# Refining a minibinder against a bacterial acetyltransferase

The target, an acetyltransferase from Mycetocola reblochoni: MSIDTVRPVSERDFFLWYPLFSRHAGGTDEAPVSDRIAVQLWQWLTTDAEAIQGRLLLGEDGDVRAVAHVRSVPVTTTATRSLVIDDLFAADPSDTAATIALFDAVTTEARDGGYTTVRWQDDVAELGDAGELVEDLWRELPL

The starting binder, 86 residues long: LERLVRVVLIYVKDDPYFSQMKDMPRGTTRVFMYYMLKKLEEIRKEDPEIAEELKEQFYERFSEVMGIPKEEVERMAREVIEENEQ

Folding the sequences together gives this model.
């Protein structure tokens, strides 16, 4: 029995990554997510690990089962680091085990790396009520 | 420069990665075209001759993988740039 593998995204993974991201971001085969948005994100993921990192959960046949985009964020008031999960999605939306497996792998990696918290938007149904809901208010000024 | 060239060569030289494109929807192949063209433009800022050589290799490989004439690849490239640079 093969086990799933979690690894960082690399430049060679474009065709494994993009269709899943486009679908996650609301794109379709006929109207994919903006070329500019996808290419900019891919360039960050593959060249700027300080800004954002990608992780792939690979099945036994090398196909991607899930994708995560994560950021290391300092918490200024405690001098600690939080791992922020910007996106977490499975290749097959019904594959809740893949989403959970990748979340567990990312969380384990963060713990081993000395992070004190992991944070995500409360819109990942597979995670249910895991963790504690944090109410932070942010204002936004468009530039 | 060497890192930018390596990114392009991953696809131009390494058949398994570029060959995946033949199974992709047209929208995906267009986004990939844009990605590579942006990399080639970065290379052009440092070395125009290398960028032109790699662009020709990329178009040839793209044409080969998709089974379409190089003239059609070049047309797609112009369309992609126009659509994203306006």
């Amino acid at each position: 029995m093969s086990i799933d593998t979690v690894r960082p995204v690399s430049e060679r993974d474009f065709f494994l990554w993009y269709p899943l991201f486009s679908r996650h971001a609301g794109g379709t085969d006929e109207a994919p997510v903006s070329d500019r948005i996808a290419v900019q994100l891919w360039q960050w993921l593959t060249t700027d690990a300080e800004a954002i990192q990608g992780r792939l959960l690979l099945g036994e046949d090398g196909d991607v089962r899930a994708v995560a985009h994560v950021r290391s964020v300092p918490v200024t008031t405690t001098a600690t680091r939080s791992l922020v999960i910007d996106d977490l999605f499975a290749a097959d939306p019904s594959d809740t085990a893949a989403t959970i497996a990748l979340f567990d792998a990312v969380t384990t990696e963060a713990r081993d790396g000395g992070y004190t918290t992991v944070r995500w938007q409360d819109d990942v149904a597979e995670l249910g009520d895991a963790g504690e809901l944090v109410e932070d208010l942010w204002r936004e000024l468009p530039l | 420069l060497e890192r930018l060239v390596r990114v392009v060569l991953i696809y131009v030289k390494d058949d398994p990665y570029f060959s995946q494109m033949k199974d992709m929807p047209r929208g995906t192949t267009r986004v990939f075209m844009y990605y590579m063209l942006k990399k080639l433009e970065e290379i052009r800022k440092e070395d125009p001759e290398i960028a032109e050589e790699l662009k020709e290799q990329f178009y040839e490989r793209f044409s080969e993988v998709m089974g379409i004439p190089k003239e059609e690849v070049e047309r797609m490239a112009r369309e992609v740039i126009e659509e994203n640079e306006q």

The binder's first three helices face a mostly helical site. It offers aromatic residues (Phe14, Phe15, Tyr18, Trp42) and Val39, flanked by charged Glu11, Arg12 and Asp35.

All structures and binding effects here are computed, not measured. Each step changes the binder and is compared with the reference, the best design so far.

## Step 1: aspartate 14 to leucine, glycine 27 to alanine

Binder Asp14, in a loop, has no steady contact, while Gly27 grazes target Asp29 and Pro32. What does making both more hydrophobic do?

Result: Predicted affinity falls. Neither new residue engages the target, and binder Val7 and Ile10 lose their contacts, suggesting a shift in helix 1.

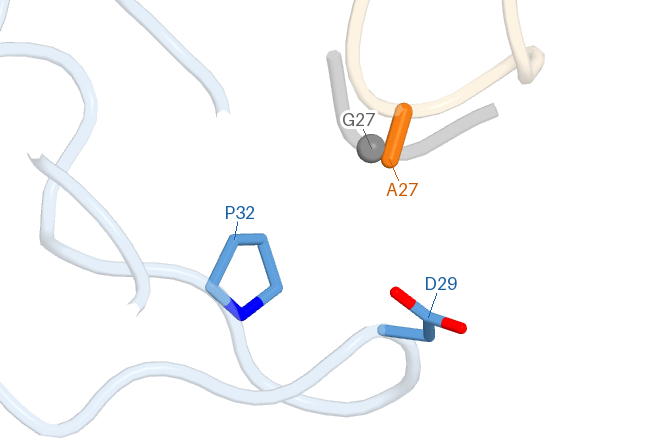
Glycine 27 to alanine near Asp29 and Pro32, with the old side chain gray, the new one orange and target residues blue. The close-ups each come from a single predicted structure, whose polar contacts are dashed; some don't hold up in repeat predictions, and the text doesn't count them.

## Step 2: tyrosine 17 to isoleucine, glycine 27 to alanine

Binder Tyr17, in helix 2, rests against target Arg12 and hydrogen-bonds to it. What happens if it changes alongside Gly27?

Result: Predicted binding holds level, and the reference stays. Ile17 still meets Arg12 without the hydrogen bond, which seems dispensable. Ala27 makes no steady contact.

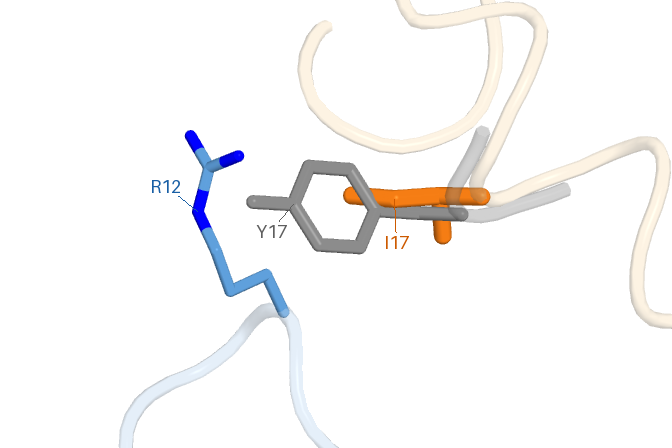
Tyrosine 17 to isoleucine beside target Arg12.

## Step 3: isoleucine 10 to glutamine, aspartate 14 to leucine

Binder Ile10, in helix 1, lies against target Arg12, and Asp14 has no partner. How does this pair fare?

Result: The variant underperforms in silico. Neither new residue holds a contact, and binder Val7 and Tyr11 lose their hold on target Glu11. Helix 1 may sit less snugly.

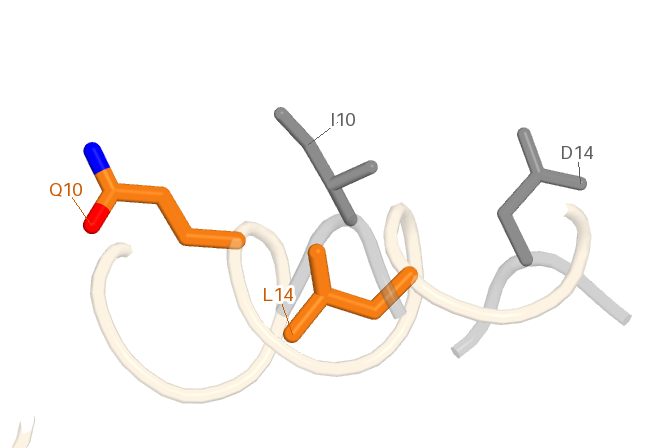
Isoleucine 10 to glutamine and aspartate 14 to leucine, with the old binder laid onto the new pose and no target residue close enough to draw.

## Step 4: tyrosine 11 to lysine, tyrosine 34 to aspartate

Binder Tyr11 contacts target Glu11, Arg12 and Phe15 and hydrogen-bonds to the Glu11 and Phe14 backbone. Tyr34, in helix 3, covers target Asp35 and Val39. Can charges replace these rings?

Result: Predicted affinity falls sharply, and no reliable complex emerges. Two broad packing surfaces are gone and Asp34 might repel target Asp35, though either change could be responsible.

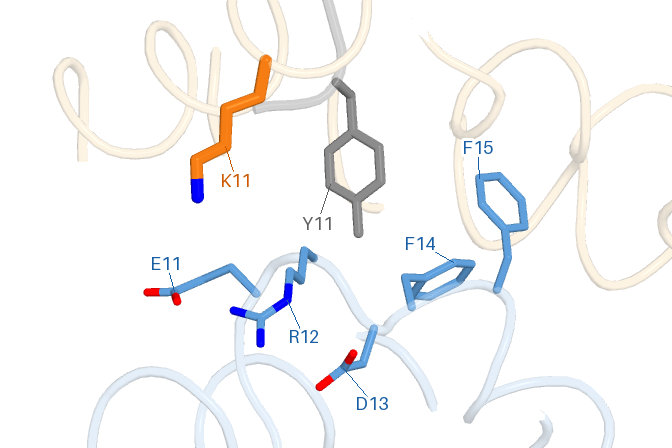
Tyrosine 11 to lysine, laid onto the earlier pose beside target residues Glu11 through Phe15.

## Step 5: lysine 39 to threonine

Binder Lys39, in helix 3, only brushes target Gln43 and Thr47. Does a shorter, neutral side chain matter here?

Result: The predicted effect is positive, and this becomes the reference. Thr39 merely skims Gln43, so the contacts do not explain the gain.

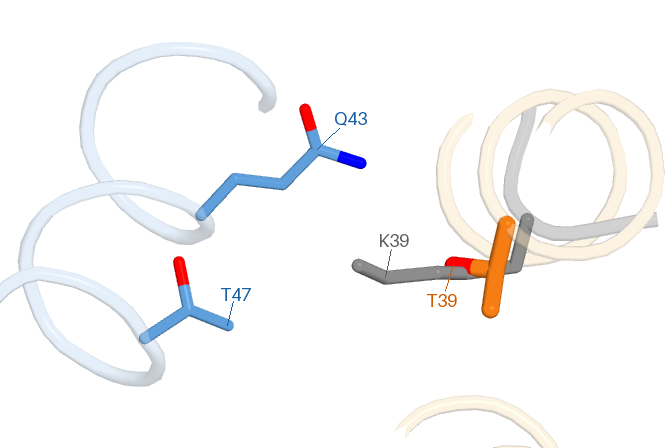
Lysine 39 to threonine near target Gln43 and Thr47.

## Step 6: isoleucine 10 to leucine, lysine 38 to histidine

Binder Ile10 leans on target Arg12, and Lys38 just reaches target Gln43. What do an isomer and a ring bring?

Result: This is a poorer predicted binder. Leu10 touches target Glu11 and Arg12, and His38 hydrogen-bonds to Gln43. However, binder Arg3 loses its salt bridge to Glu11 and Tyr11 its bond to the Arg12 backbone, which may outweigh those additions.

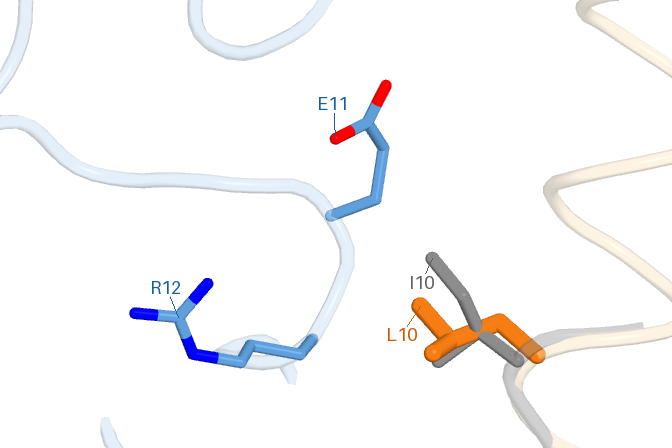
Isoleucine 10 to leucine beside target Glu11 and Arg12.

## Step 7: isoleucine 10 to glutamine

What if binder Ile10, the neighbor of target Arg12, turns polar with nothing else changed?

Result: The change is predicted to impair binding. Gln10 still meets Arg12, but binder Tyr11 slips off target Glu11, and Gln20 off Phe15. Isoleucine's branched shape may help seat its neighbors.

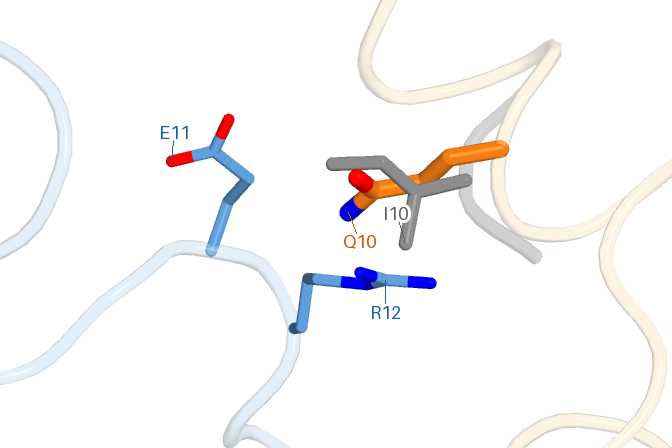
Isoleucine 10 to glutamine near target Glu11 and Arg12.

## Step 8: methionine 21 to aspartate

Binder Met21, in helix 2, sits against target Phe15. How does an acid do there?

Result: The predicted effect is strongly negative, with no dependable binding arrangement. Aspartate probably offers the ring too little nonpolar surface and is costly to bury.

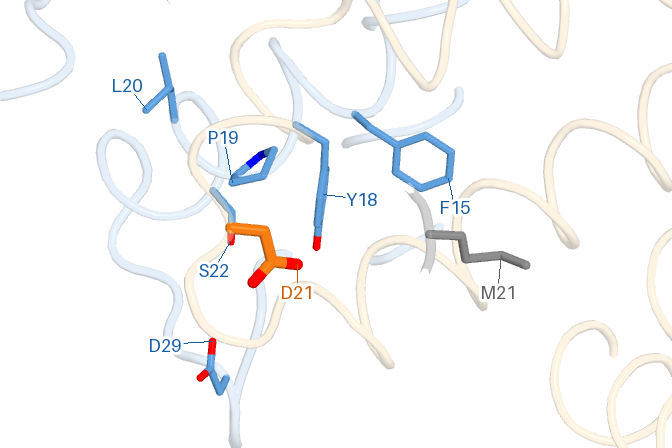
Methionine 21 to aspartate, laid onto the earlier pose near target Phe15, Tyr18 and Pro19.

## Step 9: valine 31 to alanine, glutamate 42 to glutamine

In helix 3, binder Val31 touches target Phe14, Tyr18 and Asp35, while Glu42 has no steady partner. What comes of trimming one and neutralizing the other?

Result: Predicted affinity rises, and both changes enter the reference. Ala31 keeps the two aromatic contacts, and Gln42 hydrogen-bonds to target Gln43. A closer fit, the new bond or less negative charge facing an acidic target could each contribute.

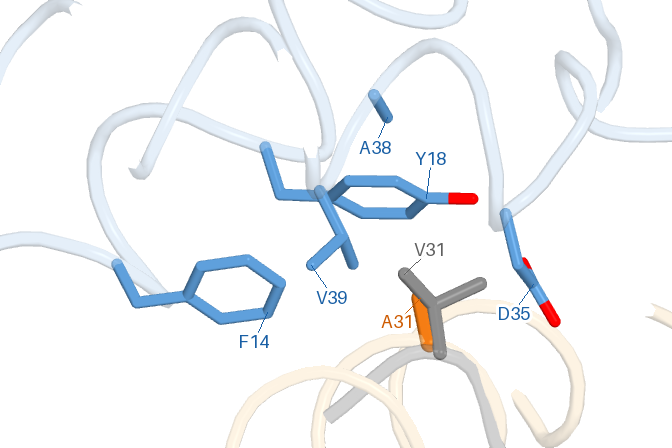
Valine 31 to alanine among target Phe14, Tyr18, Asp35 and Val39.

## Step 10: tyrosine 34 to tryptophan, asparagine 84 to serine

Binder Tyr34 now spans target Asp35, Arg36 and Val39. Asn84, in helix 5, hydrogen-bonds to the Arg36 backbone. Does resizing both matter?

Result: Predicted affinity is about the same, so neither is kept. Trp34 retains Asp35 and Val39, while Ser84 loses the bond. New bonds from binder Lys38 to target Gln40 and Gln43 may compensate.

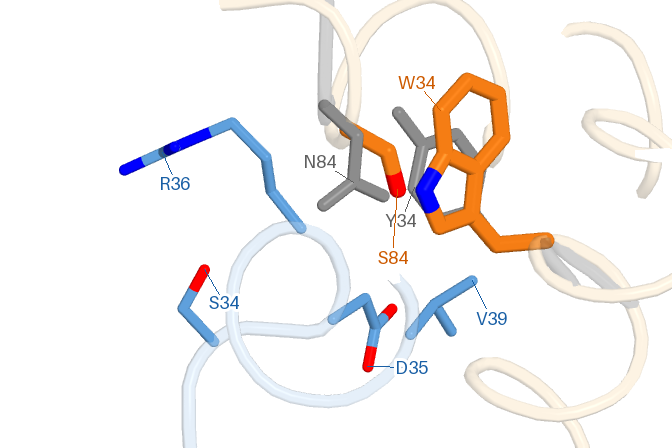
Tyrosine 34 to tryptophan and asparagine 84 to serine near target Asp35, Arg36 and Val39.

## Step 11: methionine 24 to glutamine, tyrosine 35 to leucine

Binder Met24 reaches target Phe15 from a loop. Tyr35 contacts target Phe14, Val39, Trp42 and Gln43, hydrogen-bonding to Trp42. How do the replacements compare?

Result: They underperform in silico. Gln24 stays on Phe15, but Leu35 gives up Gln43 and the Trp42 bond, and binder Tyr11 loses backbone bonds. Those losses, or added polarity beside Phe15, could explain it.

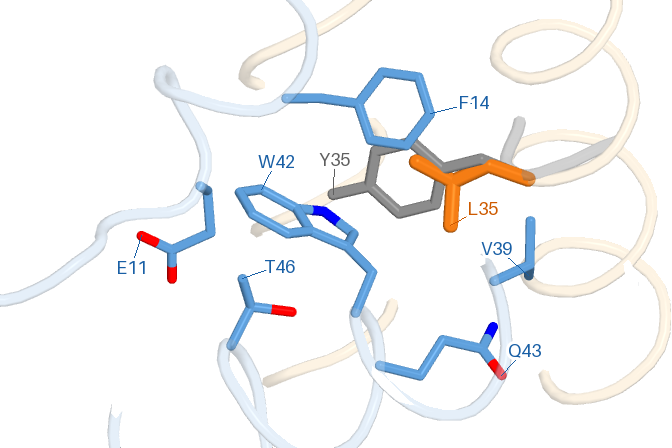
Tyrosine 35 to leucine among target Phe14, Val39, Trp42 and Gln43.

## Step 12: methionine 21 to leucine

Can another hydrophobic residue stand in for binder Met21 against target Phe15?

Result: Predicted affinity drops. Leu21 keeps the contact, so the cause is unclear; unbranched methionine may simply mold to the ring better.

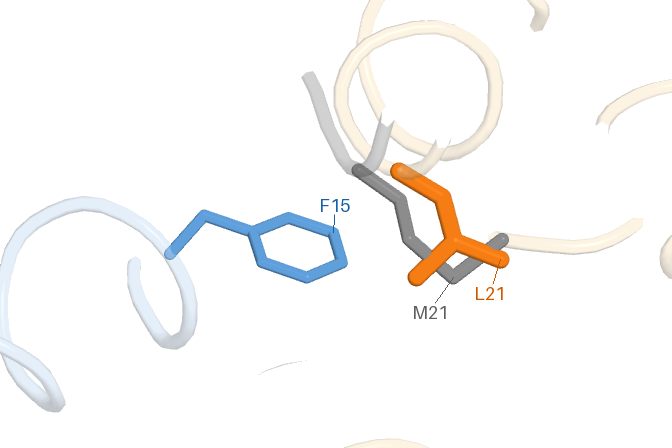
Methionine 21 to leucine against target Phe15.

## Step 13: isoleucine 10 to glutamine

Binder Ile10 still rests on target Arg12. How does glutamine fare in the current reference?

Result: It again makes a poorer predicted binder. Gln10 touches Arg12, but binder Tyr11 loses contact with target Glu11 and Arg12, further suggesting that Ile10 supports it.

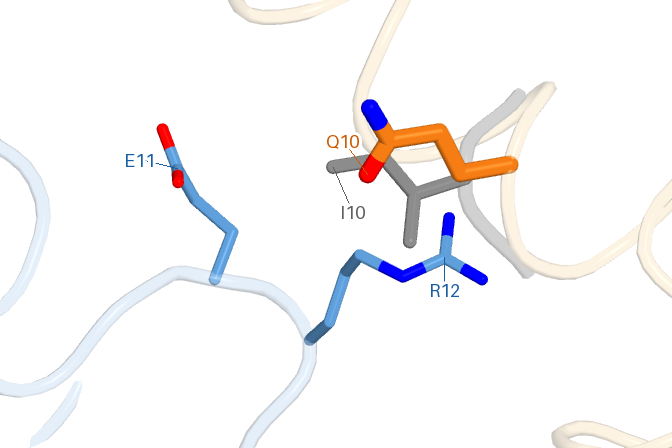
Isoleucine 10 to glutamine beside target Glu11 and Arg12.

## Step 14: glutamine 20 to histidine, phenylalanine 32 to tyrosine

Binder Gln20 lies on target Phe15, and Phe32 meets both Phe14 and Phe15. What do two polar rings do here?

Result: They are predicted to impair binding severely. His20 loses its contact, and binder Tyr11 lets go of target Arg12. Tyr32 still meets both phenylalanines, perhaps burying a hydroxyl without a partner.

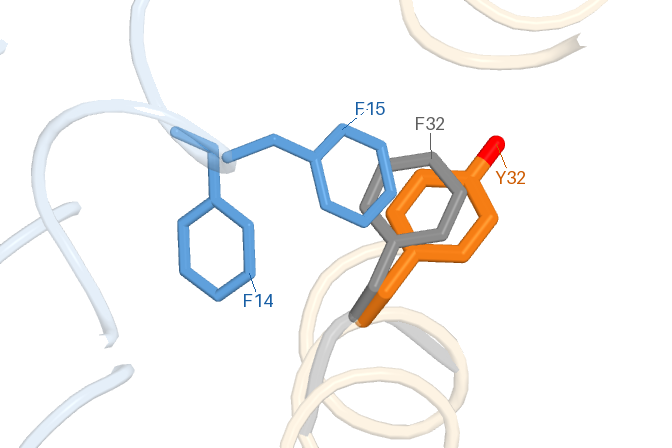
Phenylalanine 32 to tyrosine against target Phe14 and Phe15.

## Step 15: threonine 28 to leucine, asparagine 84 to tyrosine

Binder Thr28, in helix 3, touches target Phe15 and Tyr18, while Asn84 bonds to the target Arg36 backbone. What does added bulk do?

Result: Predicted affinity falls steeply. Leu28 also reaches target Phe14, and Tyr84 bonds to target Asp35 and Arg36. Yet binder Tyr17, Gln20 and Tyr34 lose established contacts, so the larger residues may push the binder out of place.

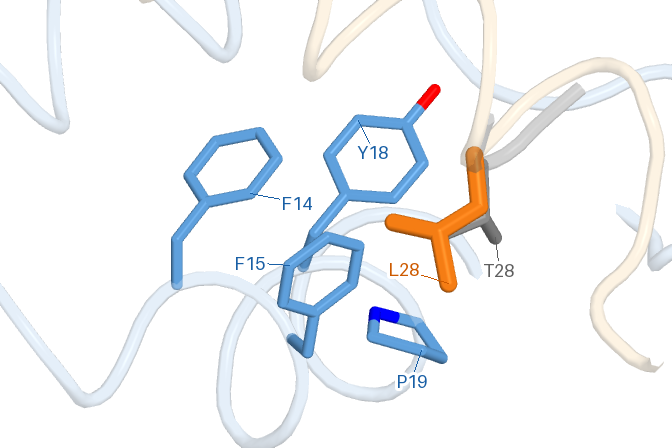
Threonine 28 to leucine among target Phe14, Phe15, Tyr18 and Pro19.

## Step 16: alanine 31 to lysine, phenylalanine 32 to isoleucine

Binder Ala31 faces target Phe14 and Tyr18, and Phe32 faces Phe14 and Phe15. How does the aromatic patch take to new neighbors?

Result: This is a far poorer predicted binder, lacking a credible docked structure. Lysine likely crowds a tight spot with charge, while isoleucine removes ring packing; their shares cannot be separated.

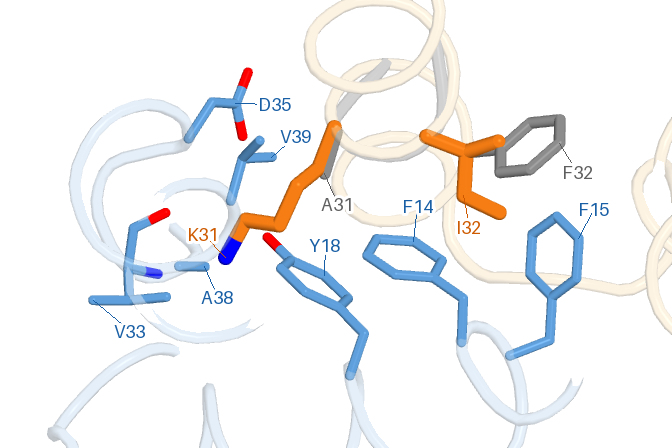
Alanine 31 to lysine and phenylalanine 32 to isoleucine, laid onto the earlier pose near target Phe14, Phe15 and Tyr18.

## Step 17: tyrosine 17 to isoleucine

Binder Tyr17 now contacts target Arg12 without a hydrogen bond. What does isoleucine do on its own?

Result: The predicted effect is neutral, leaving the reference unchanged. Ile17 preserves the contact, so nonpolar bulk seems sufficient.

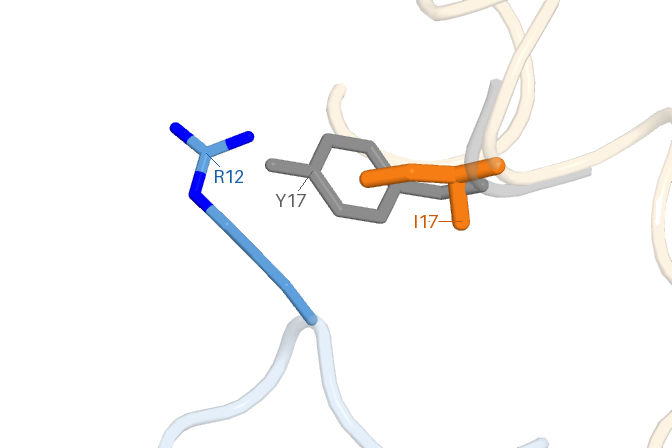
Tyrosine 17 to isoleucine next to target Arg12.

## Step 18: glycine 27 to alanine, asparagine 84 to alanine

Binder Gly27 grazes target Tyr18 and Asp35, and Asn84 bonds to the target Arg36 backbone. What do two alanines offer?

Result: The pair outperforms the reference in silico and is kept. Ala27 settles against target Pro32 and may steady helix 3, while Ala84 gives up the bond. Ala27 brought no gain in its earlier pairings, so it cannot take sole credit.

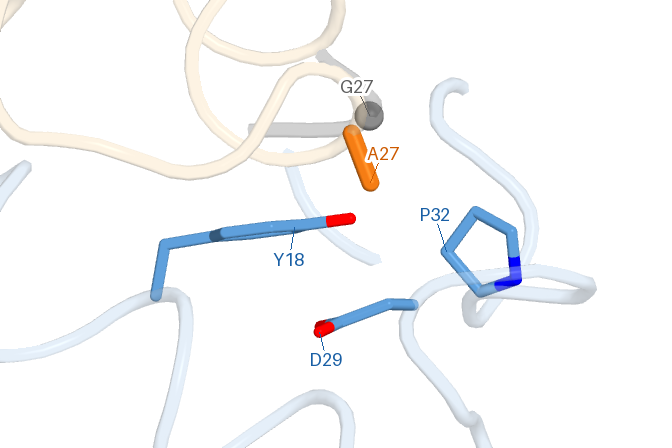
Glycine 27 to alanine near target Tyr18, Asp29 and Pro32.

## The final design

The best design overall: LERLVRVVLIYVKDDPYFSQMKDMPRATTRAFMYYMLKTLEQIRKEDPEIAEELKEQFYERFSEVMGIPKEEVERMAREVIEEAEQ

It carries Ala27, Ala31, Thr39, Gln42 and Ala84. Its modelled interface is confident, and its predicted binding is far better than the starting design's.

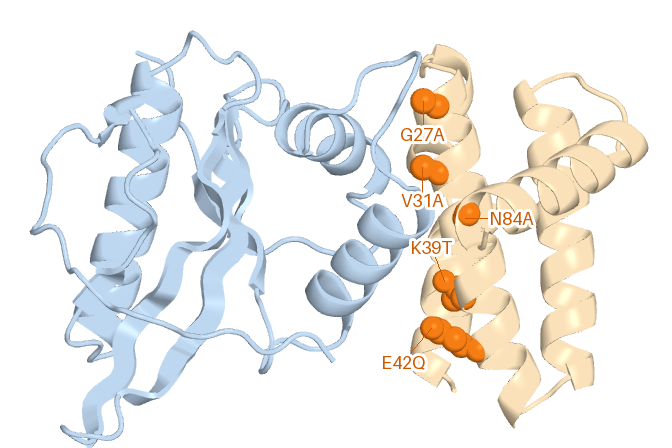
The final complex, with the target pale blue, the binder pale orange and changed side chains as orange spheres.

## What this target wants

The predictions favor a close, largely nonpolar cover over target Phe14, Phe15 and Tyr18: methionine at binder position 21, phenylalanine at 32 and small residues at 28 and 31, with Met24 and Gln20 alongside.

On one flank, they favor Ile10 beside Tyr11, which bonds to the target backbone, while position 17 accepts tyrosine or isoleucine. On the other, they favor Tyr35 against target Trp42, a large aromatic at 34, and neutral polar residues at 39 and 42 facing target Gln43. Alanines at 27 and 84 do well together.

The predictions argue against charge or extra bulk at the aromatic patch and against disturbing Tyr11. Much of this evidence comes from paired changes, but one pattern recurs: additional contacts do not improve predicted binding when central ones are lost.